# Shaping a minibinder for a Nocardia DUF3558 protein

The starting design is a helical, 86-residue minibinder whose third helix lies across the strands of a DUF3558 domain-containing protein from Nocardia.

Target: MRTDVLRATMAAAAVALLAAGCGSTTEGEPTAAGSNTASTTRNLDEIEIFNPCSELSDEALESAGLDPSSKGVITDPPSGPSTWRVCNWTPSDKQFAIGVFSTSHTLEESRKNDDLTDFKDVTVGSREGLSFRDKSTPAGDGCYVAFAAEQGMFEISADWLRRGKRDVDICSIALDHAIELEPHLPK

Starting binder: LKERLKYIKELVEELMEEVEKHEDGEIPKDLIEKIEKKLEELFDEDDDDDDDDDDDDDLEDEIQIPLQNLRHLYRYLIQRHRLDSQ

This is the structural model for those sequences.
């Protein structure tokens, strides 16, 4: 009698686990999951993004081989929400420029951007990343490596400044700088 | 060549200031197209054909930096325009 009560209790617990099979609960659960879709998650106006123009330290830039005094501000609005903040730097020999694009947009959005091409999956430290270029940029002149962040993503651009020795793959330069900068960028 | 550098620096500064006026709102498509056209003109009119200034590394650096800033401005704008249109 006591043994049967214990079995019945365990069977009731097992039925609760399988209660999805009690009709609508199993099939209703997708409805609850449907209500949890990302339809409510991202208002880009409310996301504060990392500011590479003021929040990358001289030490971080130097660790990536960049000259902190070479900073160029592309966009860094002084107030209000922004979906992009962008600065660039050079190494001291000025062979190429490195842009840091901070954004609340995502890798998935970049994959759908028809202005971008030559997509390759890469890894940046522990992060999933993406290599690509603008269609408007000749192959071999410049490249991006982007990687995911909680805010959206970062893009590291590399672009030749001199016409000289272009025997190094510019996408490798972008990836190398992404790897060196990634530890200094928010998760 | 010095006059070309002055023109390029002033043009790039003006275009960046114009973009700043619109940073809180929608960037006019006409402004993006103007910048694209200027990039095509400036990079297509590479002064390699003029032999008077080919040997000046300091001047070459001075020209390339504002051109690269304009290119990065354009790249930012096309991504913003595409992604904001969703």
């Amino acid at each position: 009698m006591r043994t049967d009560v214990l079995r019945a209790t365990m069977a009731a617990a097992a039925v609760a686990l399988l209660a999805a099979g009690c009709g609508s609960t199993t099939e209703g659960e997708p409805t609850a999951a449907g209500s949890n879709t990302a339809s409510t998650t991202r208002n880009l106006d409310e996301i504060e993004i990392f500011n590479p123009c003021s929040e990358l330290s001289d030490e971080a830039l130097e660790s990536a081989g960049l000259d902190p005094s070479s900073k160029g501000v592309i966009t860094d609005p002084p107030s209000g929400p922004s979906t992009w903040r962008v600065c660039n730097w050079t190494p001291s020999d000025k062979q190429f420029a490195i842009g840091v694009f901070s954004t609340s947009h995502t890798l998935e959005e970049s994959r759908k951007n028809d202005d971008l091409t030559d997509f390759k999956d890469v890894t940046v430290g522990s992060r999933e990343g993406l290599s690509f270029r603008d269609k408007s940029t000749p192959a071999g002149d410049g490249c991006y490596v982007a990687f995911a962040a909680e805010q959206g993503m970062f893009e590291i651009s590399a672009d030749w400044l001199r016409r000289g020795k272009r025997d190094v793959d510019i996408c490798s330069i972008a990836l190398d700088h992404a790897i060196e900068l990634e530890p200094h960028l928010p998760k | 060549l010095k006059e070309r550098l002055k023109y390029i620096k002033e043009l790039v500064e003006e275009l960046m200031e114009e973009v700043e006026k619109h940073e809180d709102g929608e960037i006019p498509k006409d402004l993006i197209e103007k910048i694209e056209k200027k990039l095509e003109e400036l990079f297509d009119e590479d002064d390699d054909d003029d032999d008077d200034d080919d040997d000046d590394d300091d001047l070459e650096d001075e020209i390339q930096i504002p051109l690269q800033n304009l290119r990065h401005l354009y790249r930012y704008l096309i991504q913003r325009h595409r992604l904001d249109s969703q």

The middle of that helix covers the target's I74, W84 and N88. Its beginning lies near the target's R162, and its end near H105 and E109. Nothing here has been tested at the bench: structures and outcomes alike come from computation. Each step edits the binder and is compared with the running best.

## 1. What does N69→P/L83→R do?

N69 touches the target's I74 and hydrogen-bonds to its N88, while L83 rests against its H105 and E109. The pair is predicted to be very harmful, and the starting design stays. No reliable pose emerges. Proline probably disrupts the helix, though arginine may share the blame.

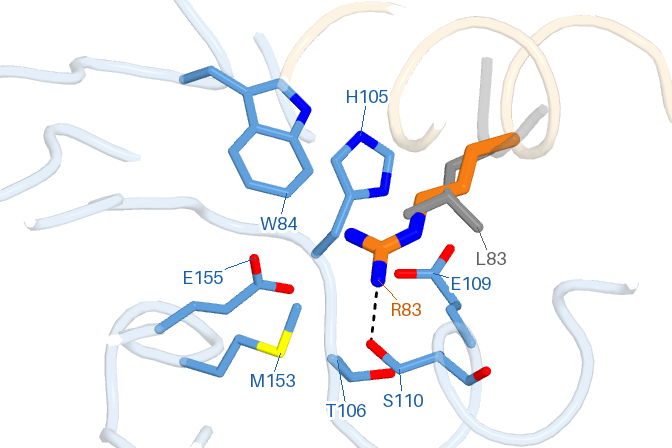
L83→R near the target's W84, H105 and E109, with the old side chain gray, the new one orange and target residues blue. Here and below, any dashes link polar atoms that lie close in one sampled model; the description keeps to bonds found in a majority of the models.

## 2. How does D46→F/H72→F fare?

D46 has no lasting target contact. H72 touches the target's I74 and N88 and hydrogen-bonds to its N88, S157 and D159. These edits are predicted to strengthen binding, and both are kept. F46 stays off the interface, while F72 loses the hydrogen bonds but reaches the target's A97, G99 and F101. A nonpolar ring plausibly suits this patch, although neither edit is tested alone.

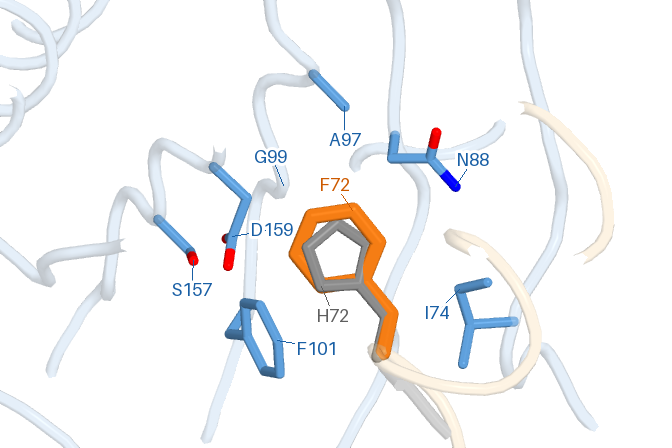
H72→F among the target's I74, N88, A97, G99 and F101.

## 3. Does R82→K matter?

R82 lies against the target's N113 and forms a salt bridge with its D115. Lysine is superior by the score and joins the running best. It retains both contacts and adds the target's D114, so its flexible, positive tip may fit this acidic loop better. The binder's R75 also gains contacts.

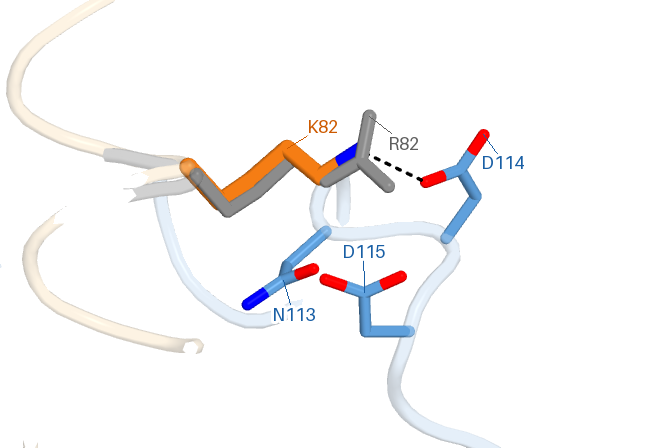
R82→K beside the target's N113, D114 and D115.

## 4. What comes of D57→F/F72→A?

D57 pairs with the target's R162, and F72 covers the patch spanning its I74 and F101. The change is expected to hurt and is dropped. F57 makes no stable contact, and A72 reaches only the target's I74. The lost charge pair and the vacated space could each be responsible.

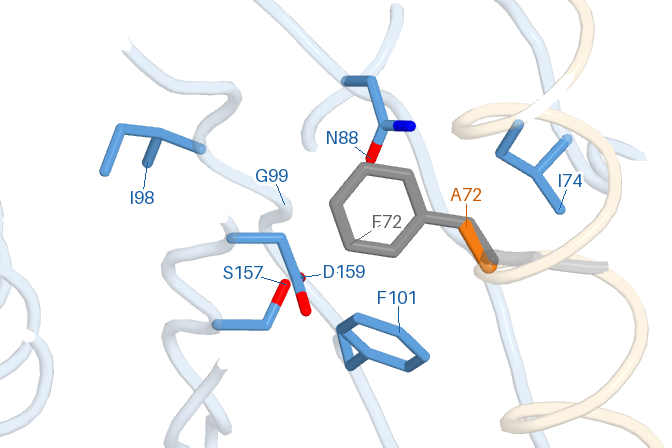
F72→A with the target's I74, N88, G99 and F101.

## 5. What about M16→K/E60→A?

M16, in the first helix, leans on the target's I74, while E60 only grazes its R162. Together the edits are predicted to be helpful, so they carry forward. K16 hydrogen-bonds to the backbone of the target's V73, and A60 sits clear of the target. The new bond may contribute, as may removing an acid from a very acidic stretch of the binder.

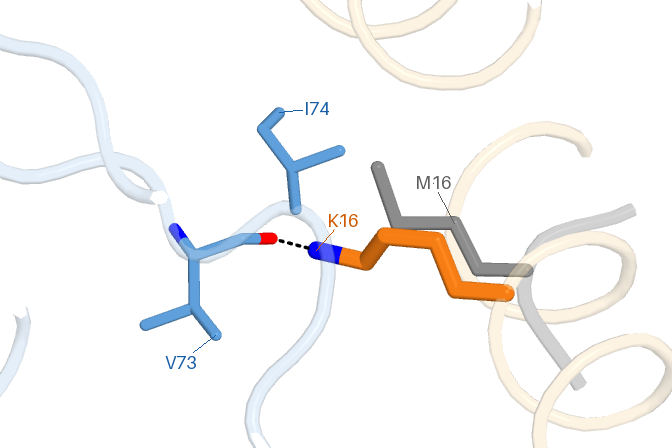
M16→K next to the target's V73 and I74.

## 6. What is the effect of L73→A?

L73 sits against the target's I74. Alanine is predicted to weaken binding sharply and is discarded. It hardly reaches that isoleucine, which suggests that leucine's nonpolar bulk seals an important part of the interface.

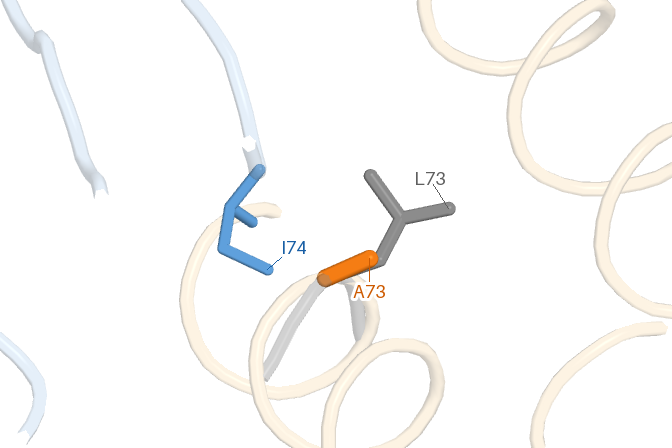
L73→A opposite the target's I74.

## 7. How does Y76→F/L83→Y compare?

Y76 touches the target's T75 and W84, and L83 its H105 and E109. This variant is far inferior by the score, leaving the running best unchanged. F76 keeps the same partners. Y83 adds the target's W84 and hydrogen bonds to its S110 and N113. The contacts do not explain the loss, but they show that extra ones are no guarantee of improvement.

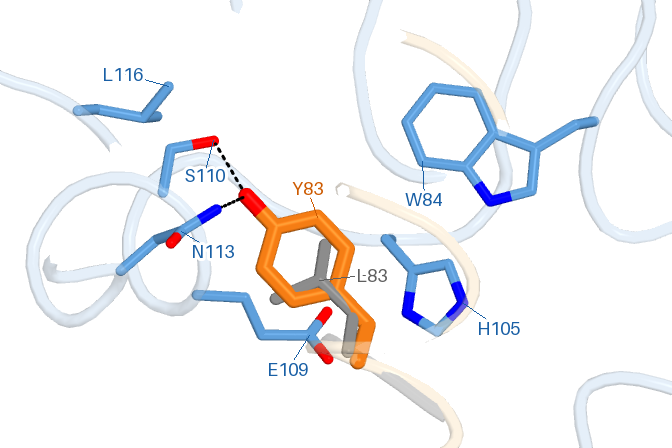
L83→Y among the target's W84, H105, E109, S110 and N113.

## 8. Does A60→M change anything?

A60 has no consistent partner on the target. Methionine is expected to help and is adopted. It lies against the target's R162, probably covering the nonpolar stem of that side chain. Meanwhile the binder's D57 forms a salt bridge with the same arginine, and its D61 with the target's R163.

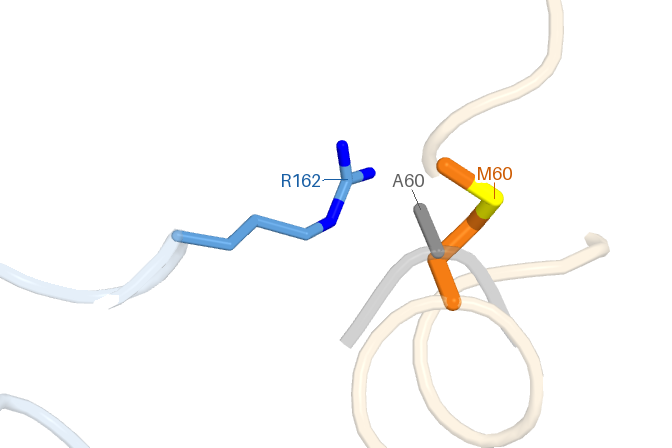
A60→M alongside the target's R162.

## 9. Where does E23→L/F72→H/K82→G lead?

E23 touches the target's P77, F72 fills the patch around its G99, and K82 meets its N113 and D114. The trio is predicted to be strongly harmful, and none of it is kept. L23 holds its contact. H72 regains its hydrogen bonds but loses the target's A97 and G99, while G82 gives up the salt bridge. Reduced nonpolar cover, lost charge and glycine's poor fit in helices are all possible causes.

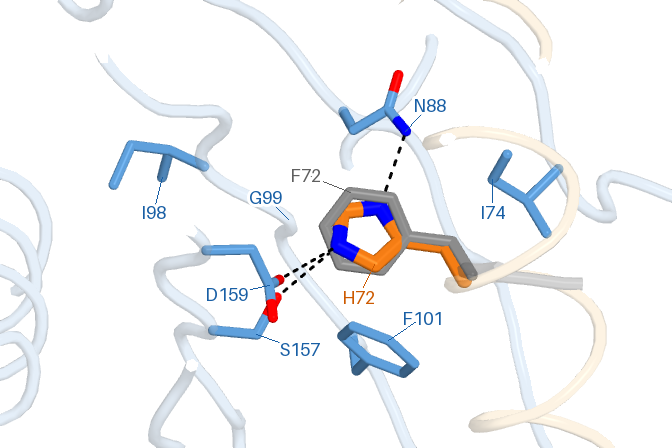
F72→H with the target's I74, N88, F101, S157 and D159.

## 10. What happens with L83→M?

L83 nestles against the target's H105 and E109. The edit is predicted to be harmless but brings no gain, so leucine stays. Methionine keeps both partners and adds the target's W84 and S110. Its similar size and nonpolar character probably make it an even trade.

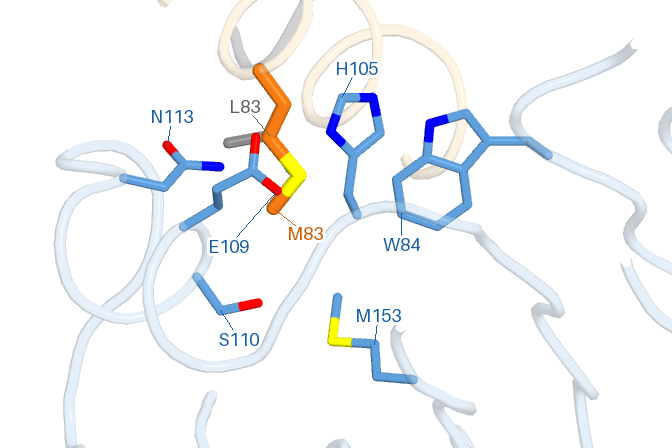
L83→M near the target's W84, H105, E109 and S110.

## 11. What follows from L73→V/R80→S?

L73 contacts the target's I74, and R80 lies along its W84. These edits are expected to hurt considerably and are set aside. V73 still meets the isoleucine, but S80 only brushes the tryptophan. The pose shifts, and the binder's D61 leaves the target's R163. Shorter side chains may seat the helix poorly, in line with step 6, though the two effects cannot be separated.

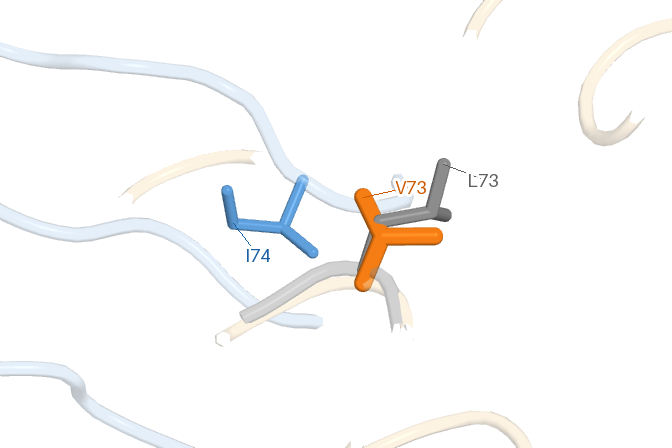
L73→V facing the target's I74.

## 12. How does Q64→E/N69→E/I78→R turn out?

Q64 touches the target's L161 and R162, hydrogen-bonding to the latter's backbone. N69 meets the target's I74 and N88, and I78 just skims its D115 and D134. The combination is predicted to strengthen binding and becomes the running best.

E64 preserves the old contacts, while E69 keeps only the isoleucine. R78 forms salt bridges with both aspartates, and the binder's D50 now pairs with the target's R162. Better charge matching is a likely reason, though no single edit can take the credit.

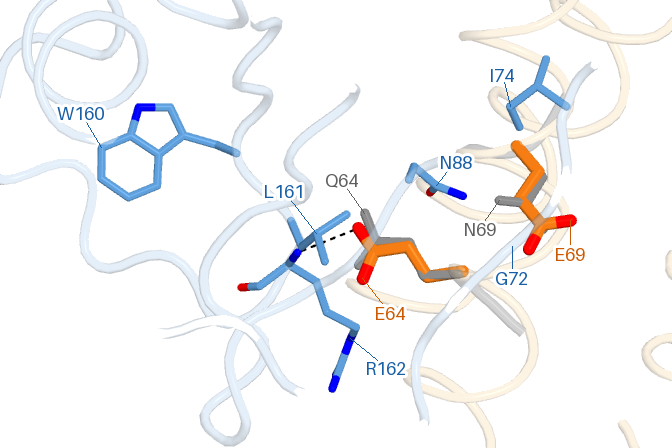
Q64→E/N69→E with the target's I74, N88, L161 and R162.

## 13. What does R80→K bring?

R80 runs along the target's W84. Lysine is about level by the score, and arginine remains. K80 touches the same ring, suggesting that either long, positive side chain can cover it.

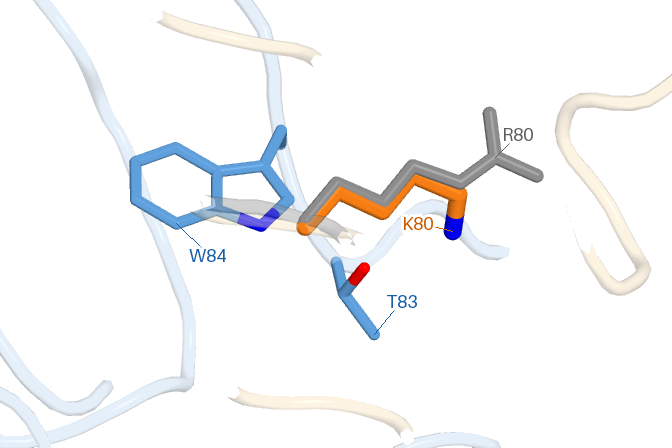
R80→K by the target's T83 and W84.

## 14. How does L83→M behave in this setting?

L83 now touches the target's N113 as well as its H105 and E109. Methionine is again expected to make little difference and is not retained. It trades the asparagine for the target's W84 and S110, while the binder's R78 loses some contacts. As in step 10, the two side chains seem interchangeable.

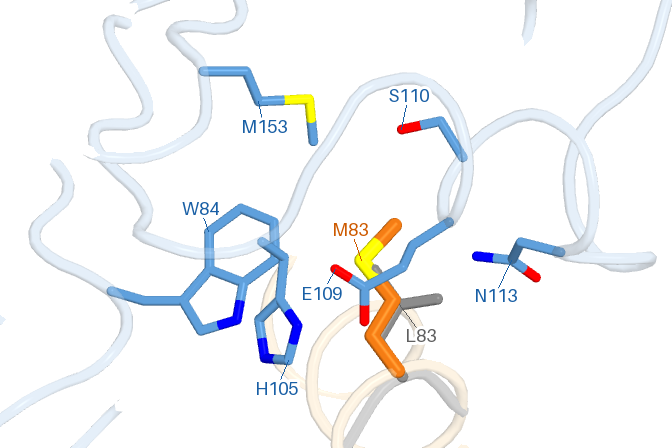
L83→M near the target's W84, H105, E109 and S110, with the old binder laid onto the new pose.

## 15. What is the result of R71→V/R75→G/R80→K?

R71 scarcely reaches the target's D159, and R80 covers its W84. R75 touches the target's D134 and Y144, hydrogen-bonds to its T137 and S157, and pairs with its D159. The set is predicted to weaken binding and is left behind. V71 and K80 make much the same contacts as before, but G75 keeps only a faint touch on the target's Y144. Since R80→K alone is neutral, losing the R75 network is the likeliest cause.

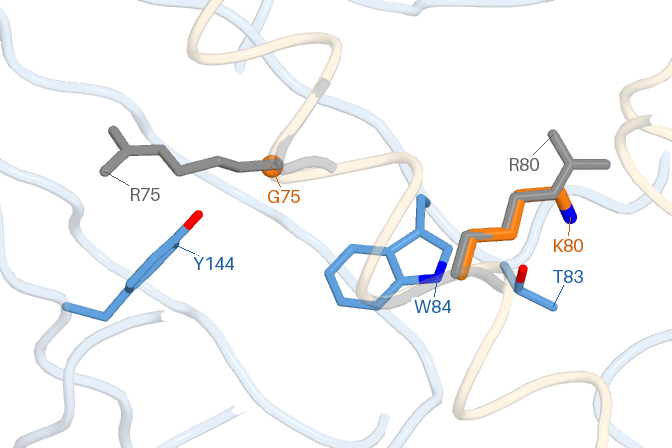
R75→G/R80→K with the target's T83, W84 and Y144, showing the old binder laid onto the new pose.

## 16. Does E23→D make a difference?

E23, in a binder loop, touches the target's P77 and hydrogen-bonds to its S82. Aspartate is predicted to be harmless, without any advantage, so glutamate stays. Both contacts survive, apparently because the shorter acid can still reach.

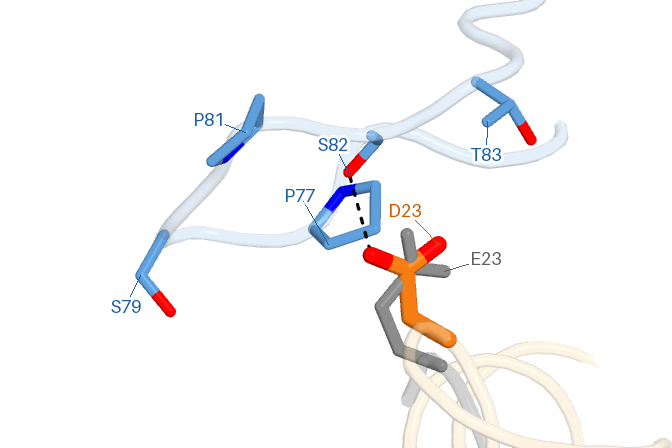
E23→D beside the target's P77 and S82.

## 17. How does D57→E perform?

D57 has a salt bridge and a backbone hydrogen bond with the target's R162. Glutamate is expected neither to help nor to hurt, and the running best stands. E57 keeps only the salt bridge, hinting that charge matters more here than exact length.

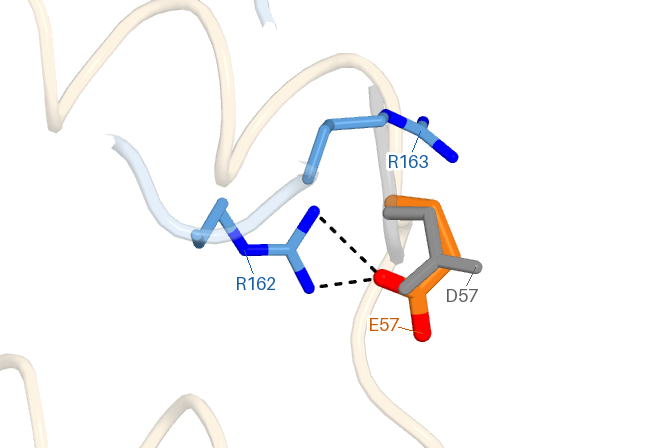
D57→E near the target's R162 and R163.

## What this target wants

The best design overall comes from step 12. It has a confidently modelled interface and is far superior to the start by the score. Its net edits are M16→K/D46→F/E60→M/Q64→E/N69→E/H72→F/I78→R/R82→K.

Final binder: LKERLKYIKELVEELKEEVEKHEDGEIPKDLIEKIEKKLEELFDEFDDDDDDDDDDDDLMDEIEIPLQELRFLYRYLRQRHKLDSQ

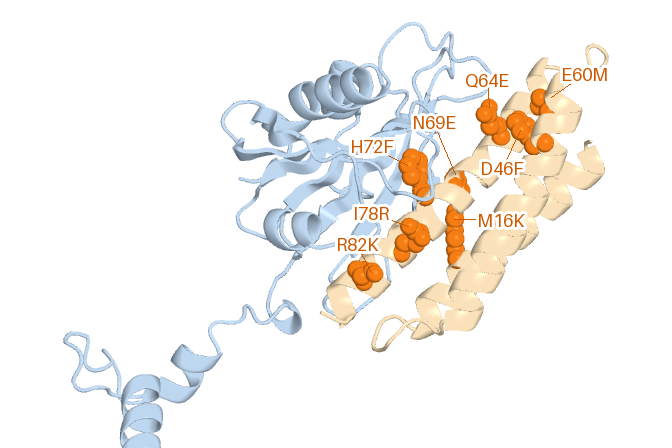
The final complex, with the target pale blue, the binder pale orange and side chains that differ from the start as orange spheres.

The predictions favor a helix with a nonpolar center. Binder L73 against the target's I74 has the clearest support. Beside it, the better designs carry F72 over the target's A97, G99 and F101, although that position only changes together with others.

Around this center, the predictions favor matching charges. Binder R75, R78 and K82 face the target's acidic D159, D134, D114 and D115. Binder acids at 50, 57, 58 and 61 meet the target's R162 and R163, with M60 adding nonpolar cover. Near the target's W84, the binder retains Y76, accepts arginine or lysine at 80, and takes leucine or methionine at 83. Either acid serves at binder positions 23 and 57.

Above all, the predictions argue against shrinking the binder's L73. With less certainty, because the edits come in groups, they also disfavor proline or glycine in the contact helix, alanine or histidine at 72, serine at 80, arginine or tyrosine at 83, and removing charges that pair with the target.